Shaping a minibinder against a nuclear transport factor 2 family protein

A site that mixes greasy side chains, exposed backbone and charged groups asks a binder to cover nonpolar surface without leaving polar atoms buried and unpaired. That is the problem posed by this target, a nuclear transport factor 2 family protein from Fodinicola feengrottensis.

Target sequence: MRGFEAFWSRPDATLVAPILTDDVVGHWAGTAEPVRGKVDYVGCIAALLEALPDVRLTVAESASSGDFSFVRWIMQATGRRGPFEISGIDRIHTVEGLVDENHVIVDTRPHSTTAPASPSPGRNNVELATPTHRWGAKLS

Starting binder, 79 residues: PSAAFFYFLYLIFYIIIYNDTDDEEEAESLAEEFLELAKEELGDEDFDPNDPEDAKKYWDLAGSLAKDFLRKIYERLAQ

Predicted complex (target, then binder):
Amino acid sequence: MRGFEAFWSRPDATLVAPILTDDVVGHWAGTAEPVRGKVDYVGCIAALLEALPDVRLTVAESASSGDFSFVRWIMQATGRRGPFEISGIDRIHTVEGLVDENHVIVDTRPHSTTAPASPSPGRNNVELATPTHRWGAKLS
Amino acid sequence: PSAAFFYFLYLIFYIIIYNDTDDEEEAESLAEEFLELAKEELGDEDFDPNDPEDAKKYWDLAGSLAKDFLRKIYERLAQ
Repeated sequence: MRGFEAFWSRPDATLVAPILTDDVVGHWAGTAEPVRGKVDYVGCIAALLEALPDVRLTVAESASSGDFSFVRWIMQATGRRGPFEISGIDRIHTVEGLVDENHVIVDTRPHSTTAPASPSPGRNNVELATPTHRWGAKLS
Repeated sequence: PSAAFFYFLYLIFYIIIYNDTDDEEEAESLAEEFLELAKEELGDEDFDPNDPEDAKKYWDLAGSLAKDFLRKIYERLAQ
């Protein structure tokens, strides 16, 4: 969780391989074929960082359960029309501090951060966790 | 390169095009078009992403491919 936030505040593809197991599996929602192996996984991140060189992810909410971490993130990047945001969720599993599996769901409908009334291509239904103290008490 | 890598590349193209056009159908159509062109360019490369000695070359190629095709996408959208 802290590592996720630290990496994505100043992303650098050379820093990805050391945090993954060699046999890491990445699942991108929308395709049945996962990415398999550290080299292919880092390739995906390298492609993203070169396409969107100012990209940052911030953590909107997160929760942990054992070796699983669930992170709702907001991606900020700049397109030709100015800055935009996309949200998504990572379900991250670790083994001895290294990521061995990640499931990623991306809301592919970016919202311009400069538009006064965003024509939300996504609905406002991608809010997974509403922070209330009542919510945090219901399972613990 | 795996099918999952190309799907990830498609997502990058789609997001960028949709942000620029607000048009779902155009974003899908152009992202598919540029993905197929990217597959033709990268699919001719003979490397093994599971070979650690090829890893850096692969990462550099993946990055440069994404950057080059984003430039092409923006040129198309400027028309």

Every structure and binding outcome here is computed rather than measured. The binder meets the target mainly through its first and third helices. Each variant alters the current lead, the best binder so far, and is compared with it.

L11I changes a first-helix leucine that only grazes target T108. The variant's predicted interaction keeps about the strength of the current lead. Isoleucine finds no lasting partner, which suggests that little depends on this side chain's branching. The change is not kept.

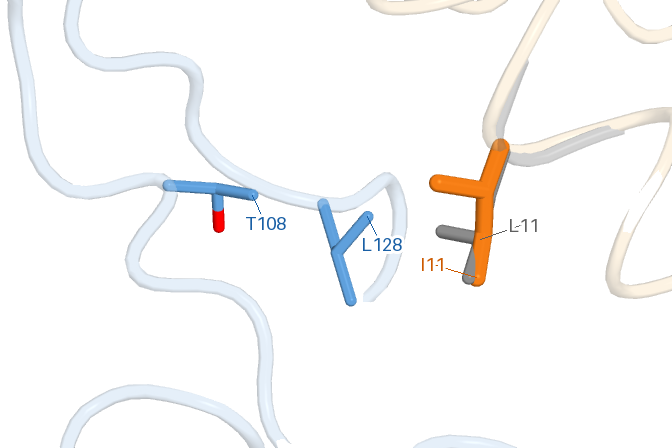
L11I near target T108 and L128, with the old side chain gray, the new one orange and target residues blue. Dashes in these pictures mark polar contacts in a single prediction; the discussion ignores those that don't recur across predictions.

I15Y replaces a first-helix isoleucine nestled against target F84, I86 and T108. The model estimates that it greatly diminishes binding. Tyrosine keeps I86 and T108 and reaches target V106, but gives up F84, while binder Y14 leaves T108. This largely nonpolar patch probably fits a compact branched chain better than a long ring with a polar tip.

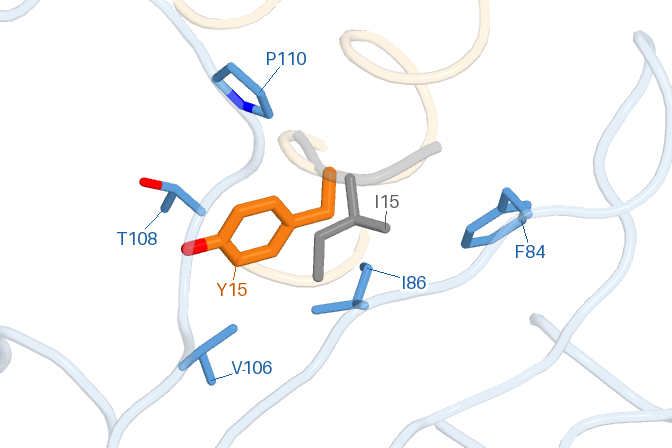
I15Y among target F84, I86, V106, T108 and P110.

S2L alters a serine in the binder's opening loop that hydrogen-bonds to target D40. Taken on its own, it appears to disfavor predicted binding strongly. Leucine makes no stable contact, and the binder shifts on the target. A hydrocarbon cannot replace a hydroxyl as partner to a carboxylate, so the change may remove a bond that helps position the binder.

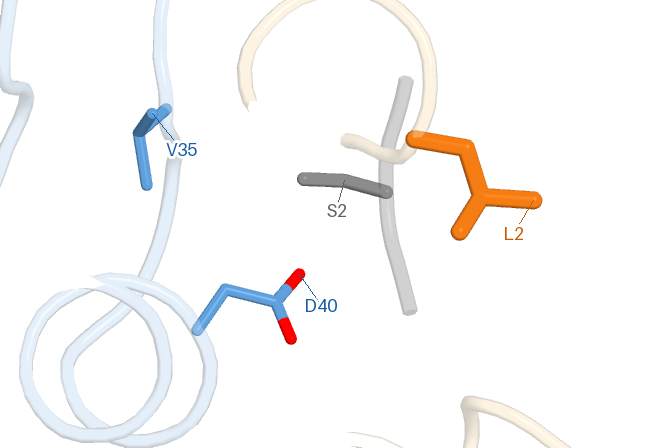
S2L beside target V35 and D40.

Y14M exchanges a first-helix tyrosine that rests on target T108. Computed affinity stands far below that of the current lead. Methionine touches target W135 instead, and binder Y7 loses its contacts with target W28, A29 and G30. The rigid ring may seat the helix in a way that a flexible chain cannot.

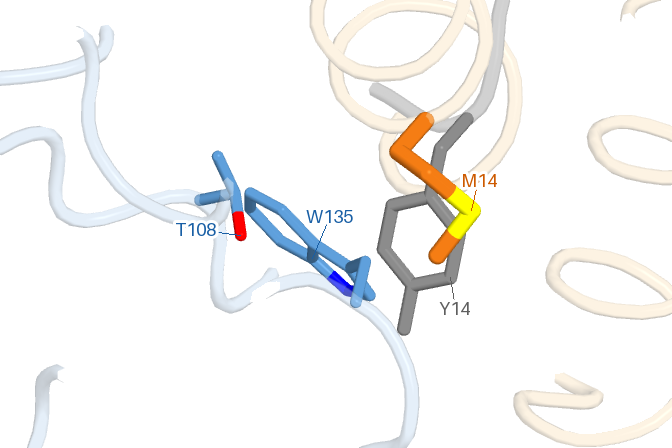
Y14M with target T108 and W135.

A3R lengthens a first-helix alanine that touches target E33. Seemingly, the variant's modelled affinity is about the same as the current lead's. Arginine adds a salt bridge to E33, but binder A4 leaves target P34, and binder Y7 leaves target W28 and A29. Gains and losses may cancel, and alanine stays.

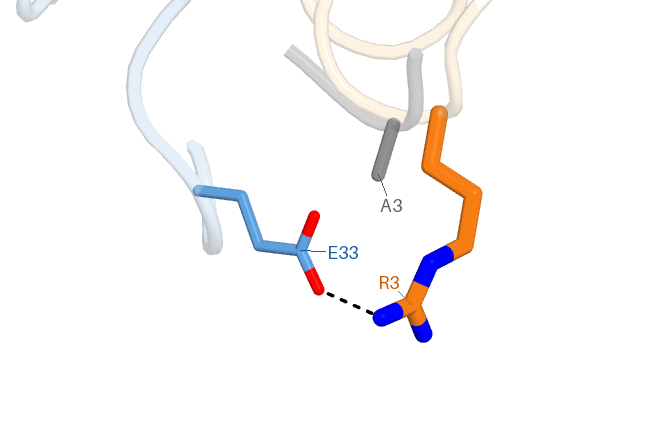
A3R next to target E33.

L77Q changes a third-helix leucine whose backbone hydrogen-bonds to target R80. The predicted consequence is greatly weakened binding. Glutamine only brushes R80, the bond disappears and the binder shifts. Because that bond comes from the backbone, leucine's role is probably indirect, perhaps holding this end of the helix in place.

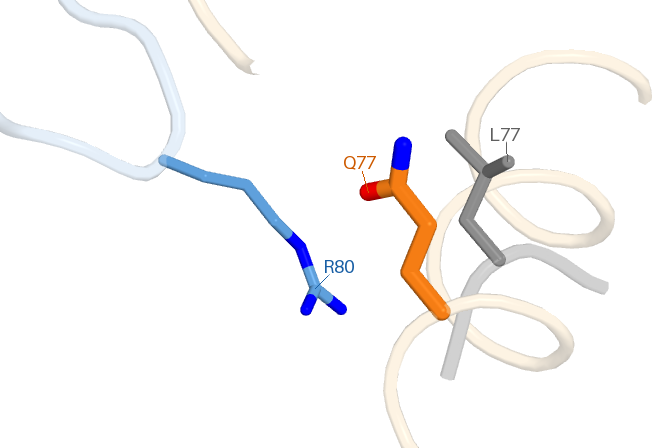
L77Q next to target R80.

T21D puts a negative charge at the end of the first helix, where threonine lightly touches target R81. The computed interaction loses much of its strength against the current lead. An acid near an arginine looks attractive, but the prediction gives no reliable bound arrangement, so there are no contacts to explain the loss.

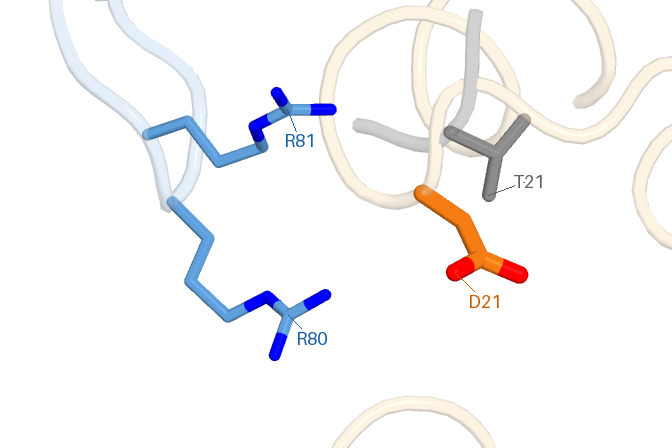
T21D near target R80 and R81.

Y7D replaces a first-helix tyrosine that lies against target W28, G30 and T31 and hydrogen-bonds to the backbone of target A29. The model estimates that it boosts binding, and this variant becomes the current lead. Aspartate touches target T31 and L139 and hydrogen-bonds to the backbone of target A32 and E33. A short carboxylate is well suited to a loop's backbone NH groups, which probably explains the gain. Farther away, binder E24 forms a salt bridge with target R134, and binder E28 meets target K138.

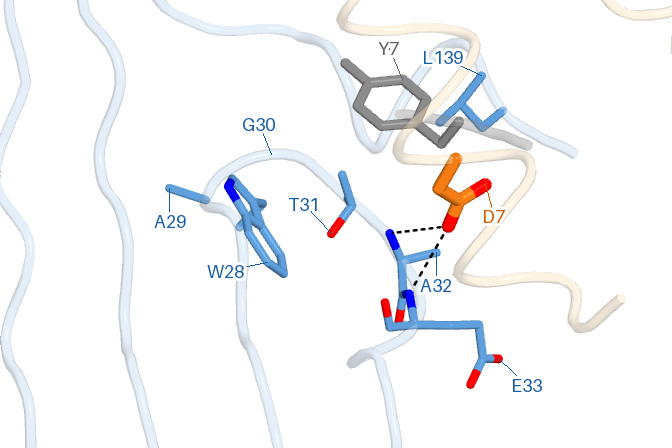
Y7D beside target W28 through E33 and L139.

Y58M, made with D7 in place, changes a third-helix tyrosine that leans on target V39 and hydrogen-bonds to target D40. By itself, it appears to disfavor binding in the model. Methionine touches both residues but makes no hydrogen bond, and the contacts of binder E24 and E28 lapse. As at binder position 2, the likely cost is taking a hydroxyl away from D40.

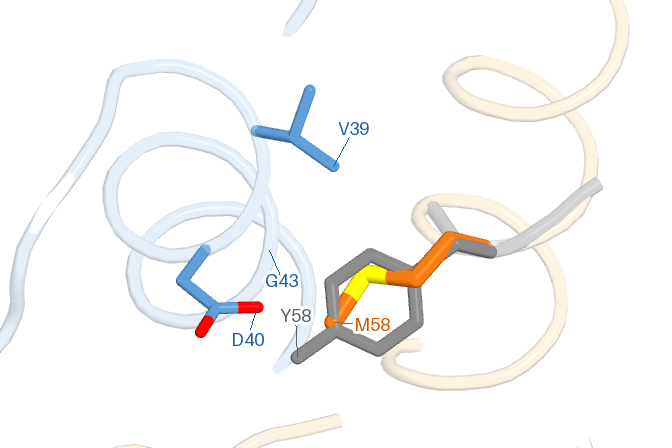
Y58M with target V39, D40 and G43.

A66S adds a hydroxyl to a third-helix alanine that sits against target A47. Predicted affinity stands roughly level with that of the current lead. Serine keeps the contact and adds a hydrogen bond to the A47 backbone. That bond may only repay the cost of stripping water from the hydroxyl, and the change is not kept.

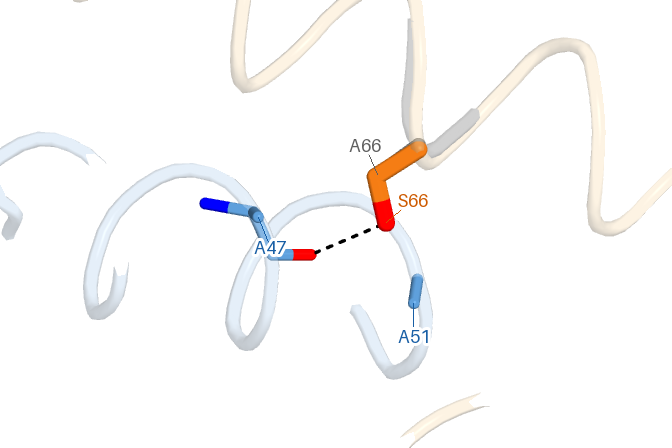
A66S beside target A47 and A51.

K67N shortens a third-helix lysine that just reaches target E50. The variant's computed affinity seems far lower than the current lead's. Asparagine hydrogen-bonds to the E50 backbone, while binder L11 loses contact with target W135. Removing a positive charge near the glutamate may outweigh the new bond, though the contacts do not clearly account for so large a drop.

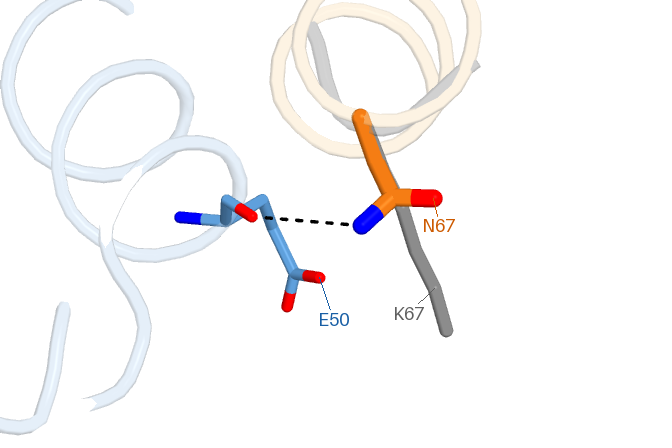
K67N next to target E50.

A62V enlarges a third-helix alanine facing target G43. The modelled consequence is strengthened binding, and the current lead becomes Y7D+A62V. Valine still lies on G43, and binder K67 now settles against target E50. Glycine has no side chain, so the extra methyl groups probably fill the hollow it leaves on the target helix. The contacts of binder E24 and E28 disappear despite the gain, suggesting that they are dispensable.

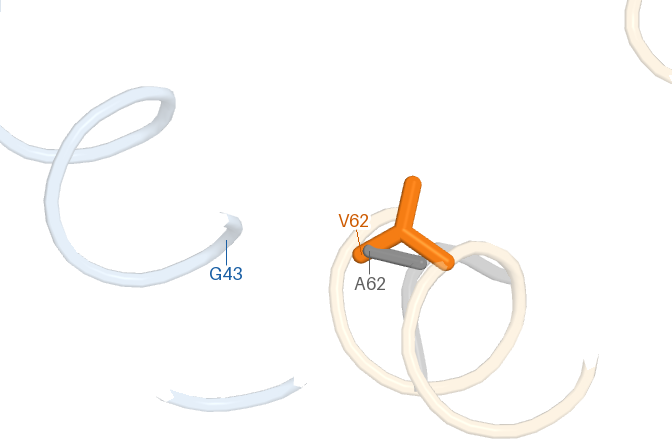
A62V opposite target G43.

I12V trims a first-helix isoleucine in contact with target L48. The predicted interaction keeps about the strength of the current lead. Valine only skims target L48 and A51, so close packing here seems to add little. Isoleucine stays.

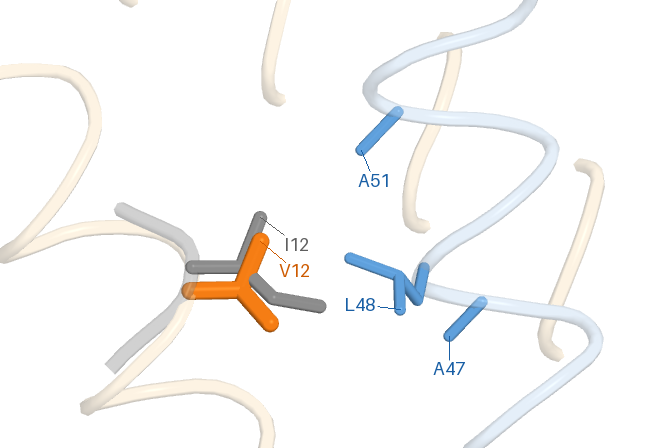
I12V near target A47, L48 and A51.

W59G removes a third-helix tryptophan that covers target V39 and V42 and hydrogen-bonds to the V39 backbone. The model estimates that it sharply diminishes binding. Glycine makes only glancing contact with target G43 and A46, and binder P49 also leaves V39. Losing a ring that offers both nonpolar surface and a hydrogen-bond donor is the likely cause, and glycine may loosen the helix too.

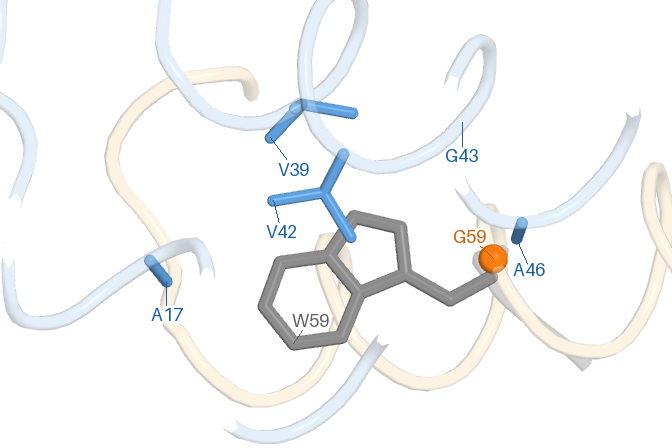
W59G with target A17, V39, V42, G43 and A46.

L11I returns, now on Y7D+A62V, where the leucine still grazes target T108. Taken alone, it appears about neutral for predicted binding. Isoleucine brushes target W28 and T31 without settling on either, again suggesting a peripheral position. Leucine stays.

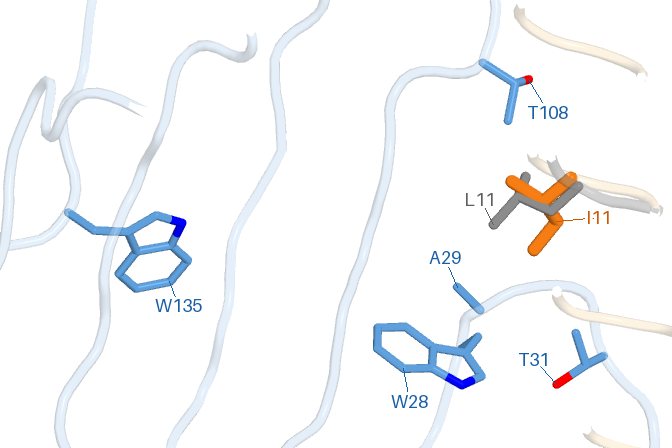
L11I among target W28, A29, T31, T108 and W135.

L77V puts a smaller nonpolar residue in place of the third-helix leucine whose backbone bonds to target R80. Expected affinity stands below that of the current lead. The bond survives, but binder D20 no longer packs against target R81, nor binder P49 against target V39. Since glutamine also fares badly here, both leucine's shape and its greasiness may help support the interface.

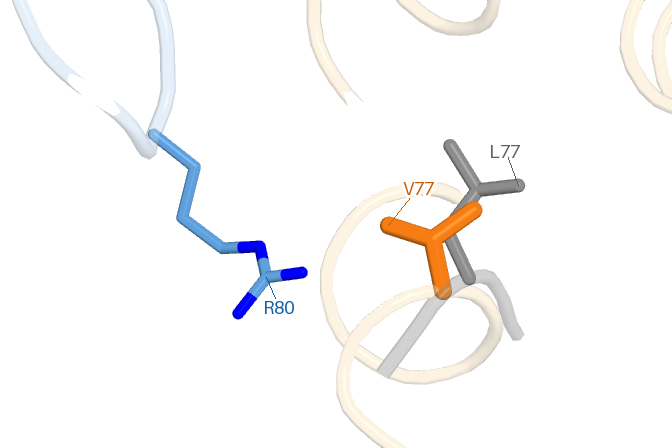
L77V next to target R80.

A66R places a long, charged side chain where the third-helix alanine meets target A47. The variant's modelled affinity is seemingly far lower than the current lead's. Arginine reaches to target P53 instead, binder V62 slides from target G43 to A46, and binder W59 loses its hold on target V39. The space apparently admits alanine or serine but cannot take arginine without disturbing the helix's fit.

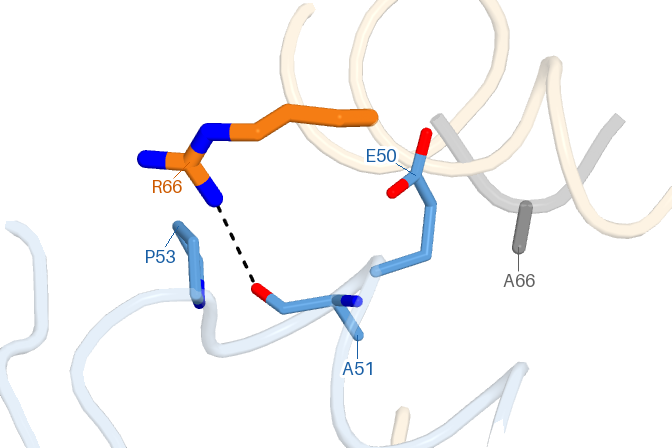
A66R near target E50, A51 and P53, with the old binder laid onto the new pose.

N50T changes a binder loop asparagine that has no lasting contact with the target. The predicted consequence is essentially preserved binding. Threonine finds no partner either, as expected for a position away from the interface, and it is not adopted.

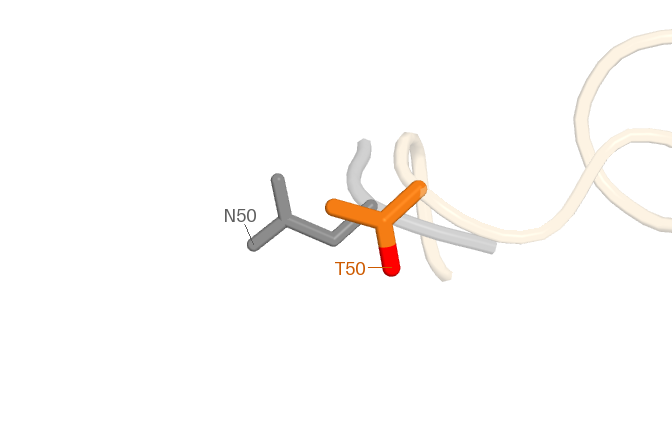
N50T, with no target residue close enough to be drawn.

D22G removes a binder loop aspartate that has no stable target partner in the current lead. The computed interaction keeps roughly the same strength. Glycine has no partner either. Binder D20 gains a salt bridge to target R81 but loses packing against target R80, and binder K67 leaves target E50. These adjustments may offset one another, and the change is not kept.

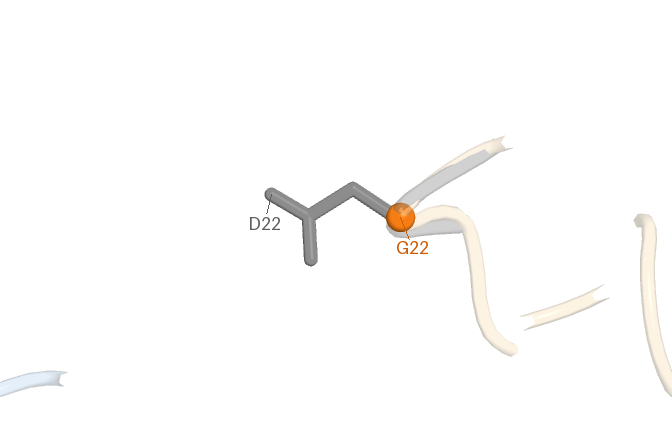
D22G, with no target residue near enough to be shown.

The best design overall is Y7D+A62V, predicted to bind far better than the starting binder, with a confidently modelled interface.

Final sequence: PSAAFFDFLYLIFYIIIYNDTDDEEEAESLAEEFLELAKEELGDEDFDPNDPEDAKKYWDLVGSLAKDFLRKIYERLAQ

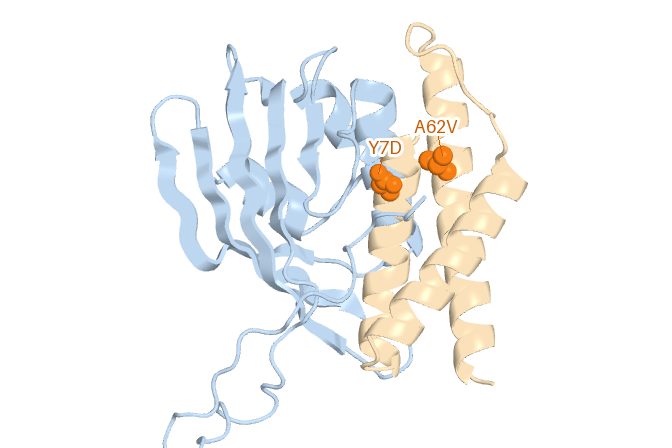
The whole final complex, with the target pale blue, the binder pale orange and the changed side chains D7 and V62 as orange spheres.

Against this target, the predictions favor side chains sized closely to the surface they meet. On the binder's third helix, that means tryptophan at 59 over target V39 and V42, valine at 62 over target G43, and a small residue at 66 against target A47. On the first helix, they favor isoleucine at 15 against target F84 and I86, and tyrosine at 14 against target T108. Binder F5 and F8 also cover nonpolar target surface, and binder D20 pairs with target R80, though no variant tests them.

Among polar positions, the predictions favor aspartate at binder position 7, facing the target backbone around A32, hydroxyls at 2 and 58 for target D40, and lysine at 67 near target E50. Leucine at 77 and threonine at 21 are best retained, while binder positions 3, 11, 12, 22 and 50 tolerate the changes tried without benefit. The predictions argue against bulk at 15 or 66, against removing the rings at 14, 58 or 59, and against assuming that a new hydrogen bond or salt bridge is enough to improve binding.